# Design review of a minibinder against a stress-response A/B barrel protein

The target was the stress-response A/B barrel domain-containing protein from leotiomyceta.

Target sequence: MSTKPIRRVTLFKIPTEEGQEQLLAKYRTLPQEALKDGAPYLLDIQAGKAFPDQRAQDFTLAVSTVFKNKEDMLFYDTECTGHAGIKKVAMAVHEGVMIVYFESIFD

Starting binder sequence: SLEEVLRDPLYPSLYDLLRALERERSPAGRAKLKRQIRNTIEDYIEYLHIRRAKSSDPRERREYREKIEKLEELLREVSQ

This is the structural model for those sequences.
């Protein structure tokens, strides 16, 4: 059984500036709203707009999250009310999403 | 197909959750998995309604409707 953190990268294709700002506003409060049994459980969260670059393939917003384990990541996706609010905004503004999660070779 | 519907990257693998439910024997564990599955299905149905509302292509709109119907059927089965 692995004890390494699970690192996750989420990229969104959000074509409008307004949509990007709406989603980032939700991410801004995620550290306080993402609670498991009343306590913060995300080990890290970073989010920001992508700089323009053809290699970005129209992805316009990037998010990095770190979980203690896969169980916390599953809670994030299926039970966390802080994340549920993010997903509702994301559904309304994005035109594509890519998610990759992994154990870092440096952890 | 249902499998195609379940491959949207925004959500955890519903296929993996359903397989986990098949293996889970404890009443508490099954209840937790069913809640996680229900929440996932409901989120995906909401997403498909948004995508359907934005589409002006009749074929695409029909495909979204069919995916929603299959997910609603799955939701009823899991809720039993």
């Amino acid at each position: 059984m692995s004890t390494k953190p699970i690192r996750r990268v989420t990229l969104f294709k959000i074509p409008t500036e307004e949509g990007q700002e709406q989603l980032l506003a939700k991410y801004r409060t995620l550290p306080q709203e993402a609670l498991k049994d009343g306590a913060p459980y995300l080990l890290d969260i970073q989010a920001g707009k992508a700089f323009p670059d053809q290699r970005a393939q129209d992805f316009t917003l990037a998010v990095s999250t770190v979980f203690k384990n896969k169980e916390d990541m599953l809670f994030y996706d299926t039970e966390c009310t802080g994340h549920a609010g993010i997903k509702k905004v994301a559904m309304a503004v994005h035109e594509g999403v890519m998610i990759v999660y992994f154990e870092s070779i440096f952890d | 197909s249902l499998e195609e519907v379940l491959r949207d990257p925004l959500y955890p693998s519903l296929y993996d959750l359903l397989r986990a439910l098949e293996r889970e024997r404890s009443p508490a564990g099954r209840a937790k998995l069913k809640r996680q599955i229900r929440n996932t299905i409901e989120d995906y149905i909401e997403y498909l309604h948004i995508r359907r509302a934005k589409s002006s292509d009749p074929r695409e709109r029909r495909e979204y409707r069919e995916k929603i119907e299959k997910l609603e059927e799955l939701l009823r089965e899991v809720s039993q």

All structures and binding outcomes described here were computed rather than measured.

## 1. L10F

Binder loop residue L10, which only grazed target V97, became phenylalanine. The mutation was predicted to be harmless but brought no gain, so the starting design remained the reference. F10 found no lasting contact with the target.

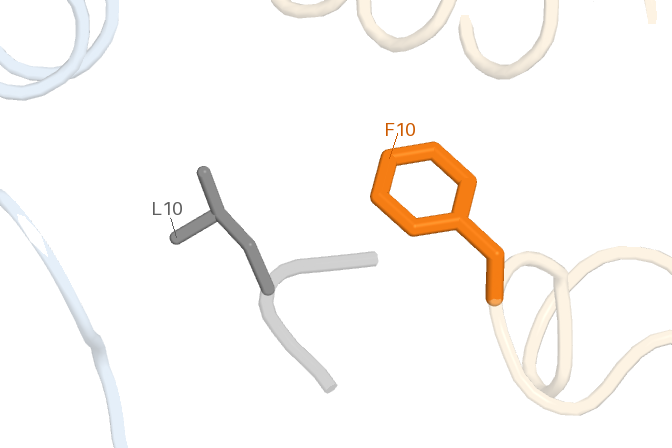
L10F with the old binder laid onto the new pose, the old side chain gray and the new orange; target residues, blue in close-ups, were too distant to draw. Only one of the repeated predictions is pictured each time, with dashes for its possible hydrogen bonds; the text counts only contacts that most of the models share.

## 2. D43A and K54N

In binder helix 3, D43 formed a salt bridge with target K87 and lay against M91, while K54 hydrogen-bonded to the target's A92 backbone. With D43A and K54N, predicted binding was far weaker. No reliable complex emerged. Removing the charge or shortening the hydrogen-bond donor could each have been responsible.

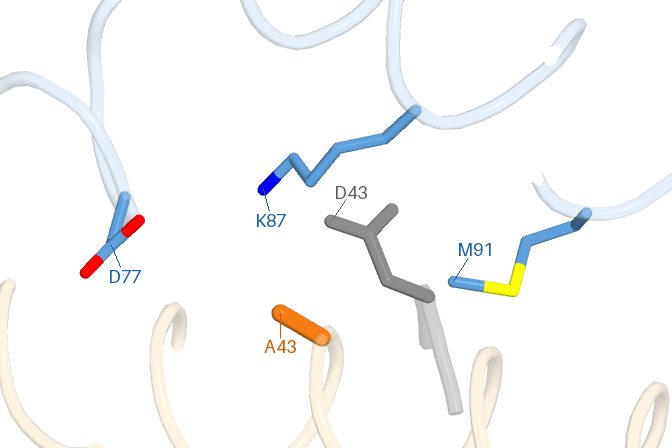
D43A with target D77, K87 and M91.

## 3. L10F and P12V

This candidate paired L10F, near target V97, with P12V, at a loop proline resting on target D77. Predicted binding was stronger, and the candidate became the reference. F10 now lay against target M91, H94 and V97, and V12 kept the D77 contact. Since L10F alone had gained nothing, replacing the rigid proline probably let the loop bring the ring onto the target.

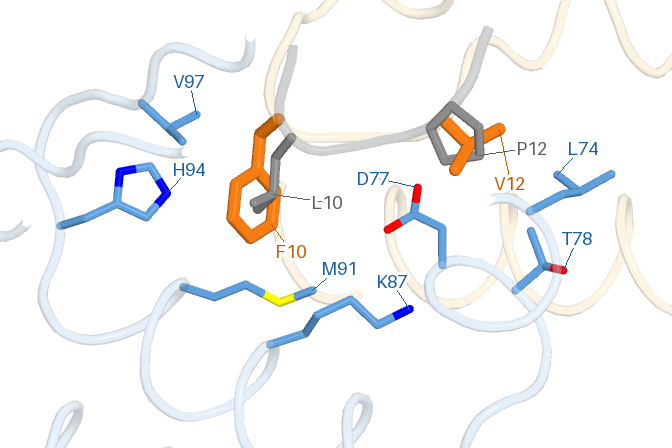
L10F and P12V with target L74, D77, T78, K87, M91, H94 and V97.

## 4. F10M and Y11F

Binder F10, which covered target M91, H94 and V97, became methionine, and neighbouring Y11, also against M91, became phenylalanine. The pair was predicted to be helpful and was carried forward. M10 touched H94 and V97, while F11 stayed on M91. A flexible side chain and a ring without its hydroxyl may have suited this largely hydrophobic patch, although neither mutation was tested alone.

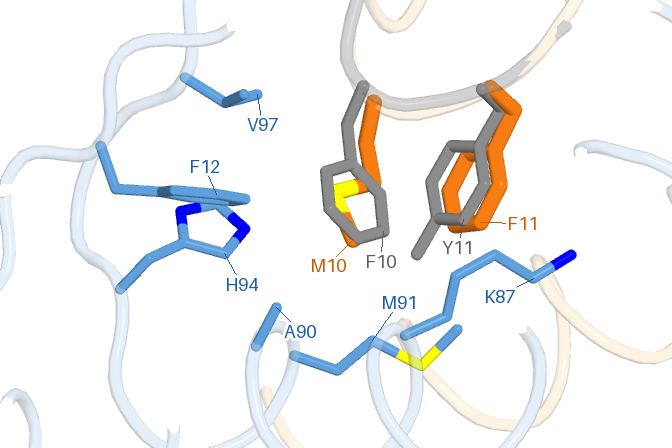
F10M and Y11F with target F12, K87, A90, M91, H94 and V97.

## 5. Q36N and K54W

Binder Q36 sat against target L74, T78 and E79 and hydrogen-bonded to E79; binder K54 bonded to the target's A92 backbone. Introducing Q36N and K54W was predicted to be very harmful. The binder could not be placed with confidence. Asparagine may have been too short to reach E79, and tryptophan was probably a poor substitute for lysine's flexible donor.

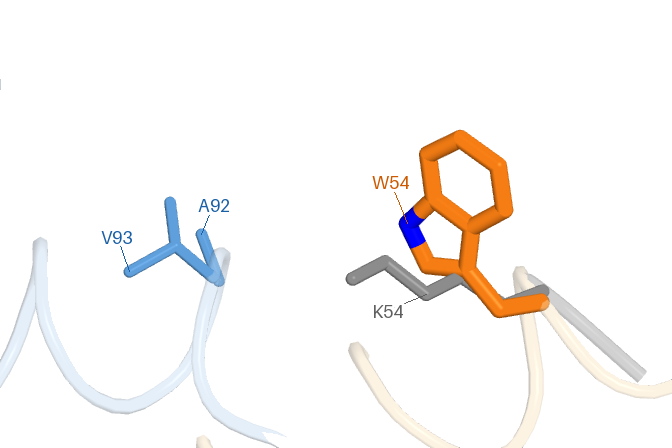
K54W laid onto the earlier design's pose, with target A92 and V93.

## 6. M10Y and Q36W

Aromatic residues replaced binder M10, which touched target H94 and V97, and binder Q36, which met target L74, T78 and E79. Predicted binding fell far below that of the reference, and the binding mode was unresolved. Tryptophan may have crowded the target helix, but the tyrosine could also have contributed.

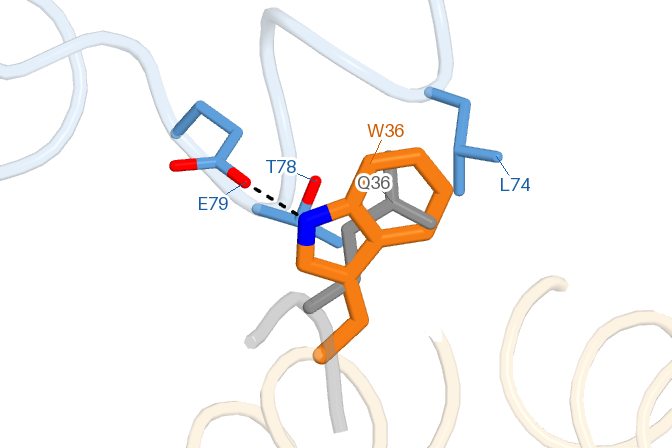
Q36W with target L74, T78 and E79.

## 7. N39K and Y47S

In helix 3, binder N39 hydrogen-bonded to the backbone of target T78, and Y47 leaned on target M91. Together, N39K and Y47S were predicted to be strongly harmful. There was no dependable complex to inspect. Lysine may have been too long for the backbone bond, and serine too small to cover the methionine.

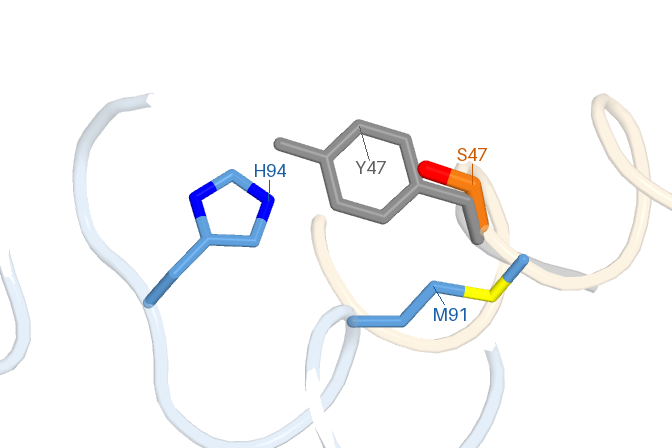
Y47S laid onto the earlier design's pose, with target M91 and H94.

## 8. Q36N and Y47A

This candidate shortened binder Q36, at target L74, T78 and E79, and removed the Y47 ring from target M91. Predicted binding was much weaker. The binder adopted a different pose, with N36 hydrogen-bonded to the T78 backbone and A47 only brushing M91. The shift suggested that one or both original side chains helped position helix 3.

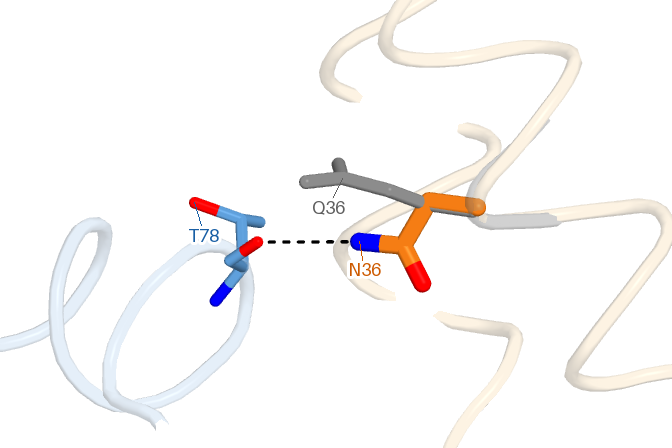
Q36N with target T78, the old binder laid onto the new pose.

## 9. P9Y, K32R and D43I

Binder P9 had no persistent target contact, K32 formed a salt bridge with target E71, and D43 paired with target K87 while touching M91. The combination of P9Y, K32R and D43I was predicted to be very harmful and gave no trustworthy pose. As in candidate 2, losing the acid opposite K87 was a plausible cause, though again it was not isolated.

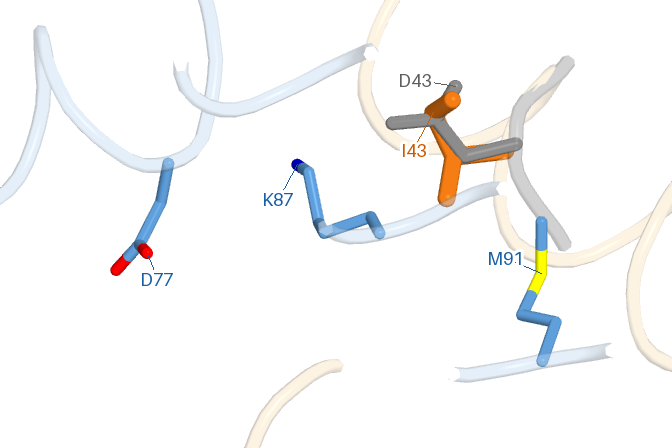
D43I with target D77, K87 and M91.

## 10. K32N

Binder K32, the salt-bridge partner of target E71, became asparagine. Predicted binding was weaker, and the reference from candidate 4 stood. The short, neutral N32 made no stable target contact, which pointed to a need for reach and positive charge beside this acidic part of the target.

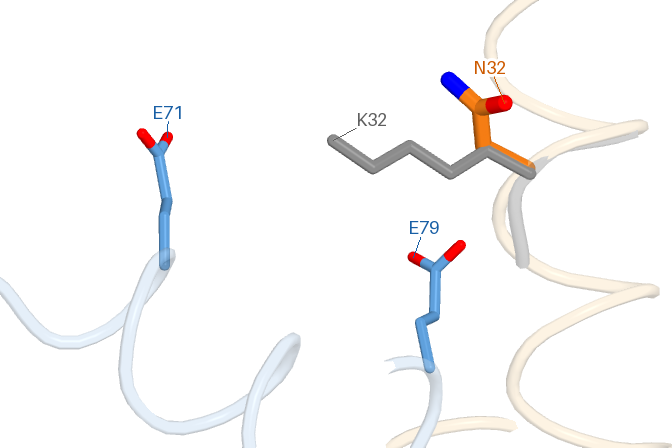
K32N with target E71 and E79.

## 11. E4A, R7K and S79E

E4A and R7K in binder helix 1 and S79E in binder helix 4 all replaced residues without regular target contact. The set was predicted to be helpful and entered the reference. None of the new side chains engaged the target, and binder F11 lost its contact with target M91, so the contacts did not explain the gain.

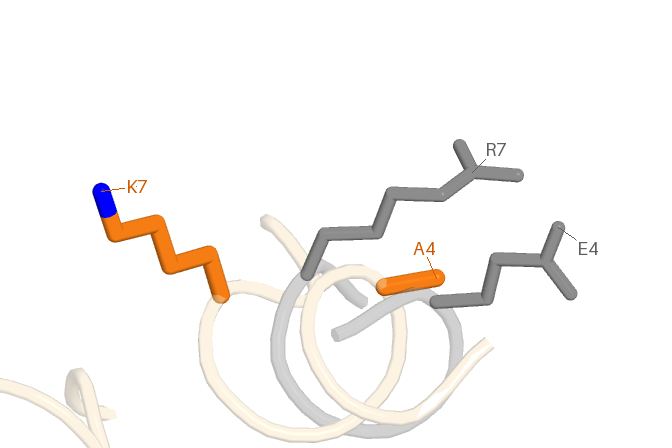
E4A and R7K, with no target residue near enough to draw.

## 12. R35E and Q36S

Binder R35 formed a salt bridge with target E79, to which Q36 hydrogen-bonded while also touching target L74 and T78. R35E with Q36S made predicted binding far weaker, leaving the binder's placement uncertain. The reversed charge probably repelled target E79, and serine may have been unable to span the gap that glutamine filled.

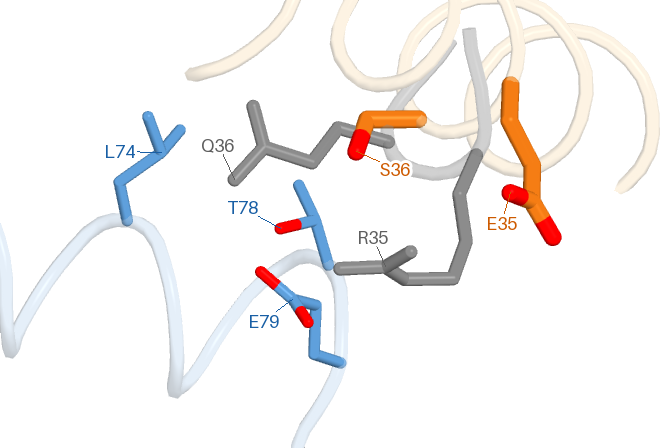
Q36S and R35E with target L74, T78 and E79.

## 13. L21Y

Tyrosine replaced L21, a binder helix 2 residue with no sustained target contact. This single mutation was predicted to be highly harmful, and no reliable complex resulted. The contacts offered no explanation; the larger ring may have disturbed packing between the binder's own helices.

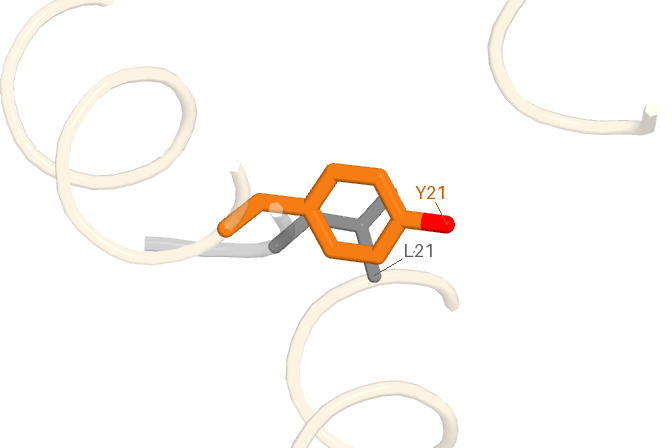
L21Y, with no target residue close enough to show.

## 14. L6Q, K32R and Q36M

Binder L6 did not engage the target, K32 paired with target E71, and Q36 met target L74, T78 and E79. With L6Q, K32R and Q36M, predicted binding was much weaker. R32 bridged to target E71 and E79, and M36 kept glutamine's packing but not its hydrogen bond. Meanwhile, binder M10 left target H94 and V97, and V12 left target L74. The missing bond or the loosened loop, perhaps unsettled by L6Q, may have outweighed the added salt bridge.

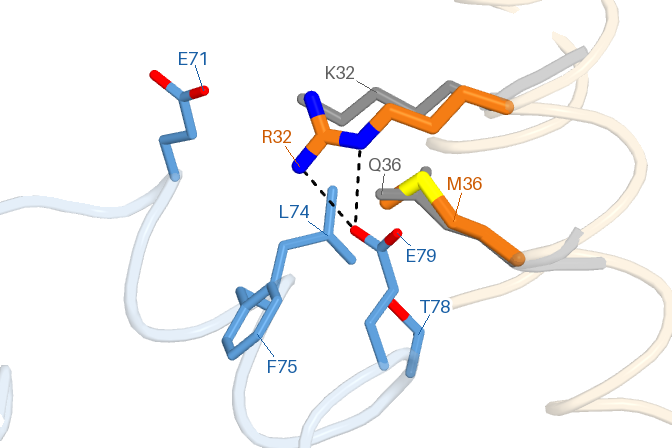
Q36M and K32R with target E71, L74, F75, T78 and E79.

## 15. M10V, E46W and I50A

Binder M10 touched target H94 and V97, E46 formed a salt bridge with target K88, and both E46 and I50 rested on target M91. M10V, E46W and I50A were jointly predicted to be very harmful. V10 reached only V97, W46 lay on K88 and M91 without the charge pairing, and A50 lost touch with the target. Binder F11 regained M91, apparently too little to offset these losses.

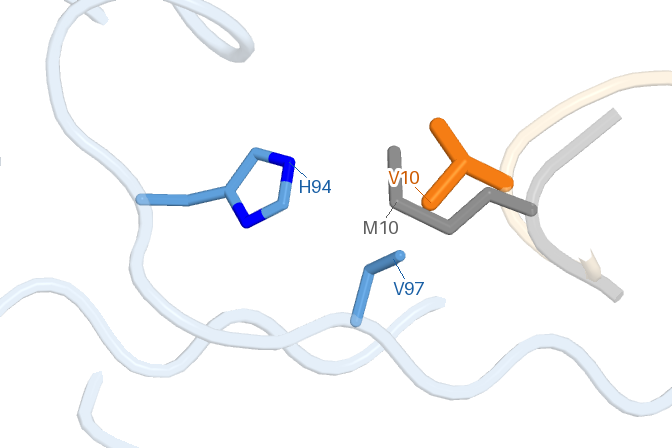
M10V with target H94 and V97.

## 16. K70E

K70E reversed a charge in binder helix 4, at a position with no consistent target contact. Predicted binding was stronger, and the mutation was kept. E70 did not engage the target either, but binder D8 gained a hydrogen bond to target H94 and P9 settled on target V97 and I99, while binder L17 left target L74. The benefit was presumably indirect, perhaps through overall charge or a shifted loop.

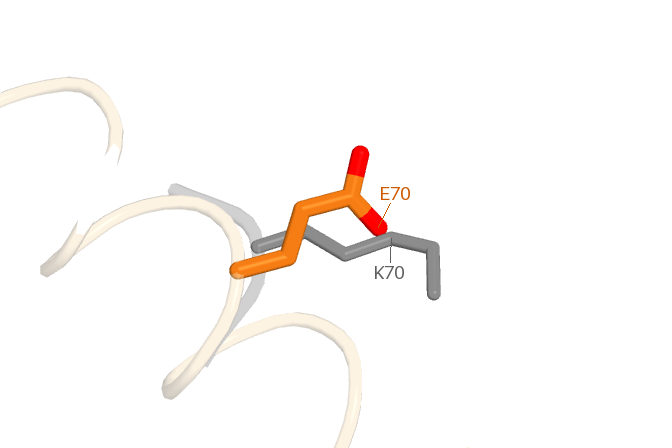
K70E with the old binder laid onto the new pose and no target residue near enough to draw.

## The final design and what the target favors

Candidate 16 was the best design, with far stronger predicted binding than the start. It carried E4A, R7K, L10M, Y11F, P12V, K70E and S79E.

Final binder sequence: SLEAVLKDPMFVSLYDLLRALERERSPAGRAKLKRQIRNTIEDYIEYLHIRRAKSSDPRERREYREKIEELEELLREVEQ

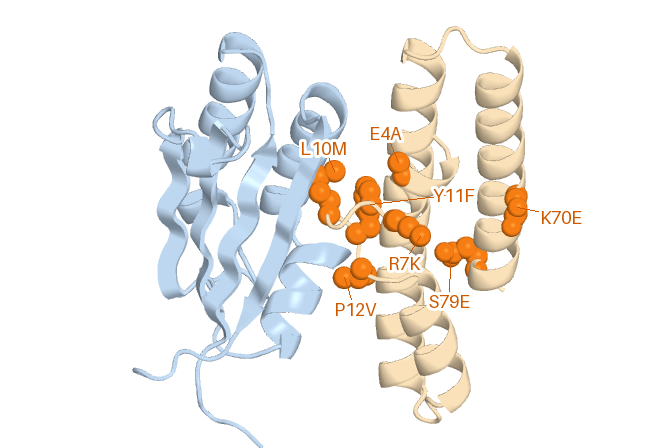
The final complex, with the target pale blue, the binder pale orange and side chains that differ from the start as orange spheres.

The predictions favored keeping the contact face of binder helix 3 intact. That meant positive K32 and R35 opposite target E71 and E79, glutamine at 36 for packing and a hydrogen bond, and acidic D43 opposite target K87. Binder N39 and K54 supplied donors to the target backbone at T78 and A92. Binder E46, Y47 and I50 covered target M91, with E46 also against target K88 and Y47 hydrogen-bonded to target H94. Of these positions, only 32 was mutated alone.

In the binder loop, the predictions favored hydrophobic side chains: P9 and M10 over the target strand around V97, F11 on target M91, and V12 against target L74, D77 and T78. Binder D8 added a polar link to target H94.

They disfavored candidates that removed helix 3's charge pairs, replaced Q36, shrank Y47 or I50, or put tyrosine at 21. The predicted gains came from the loop and from positions outside the interface.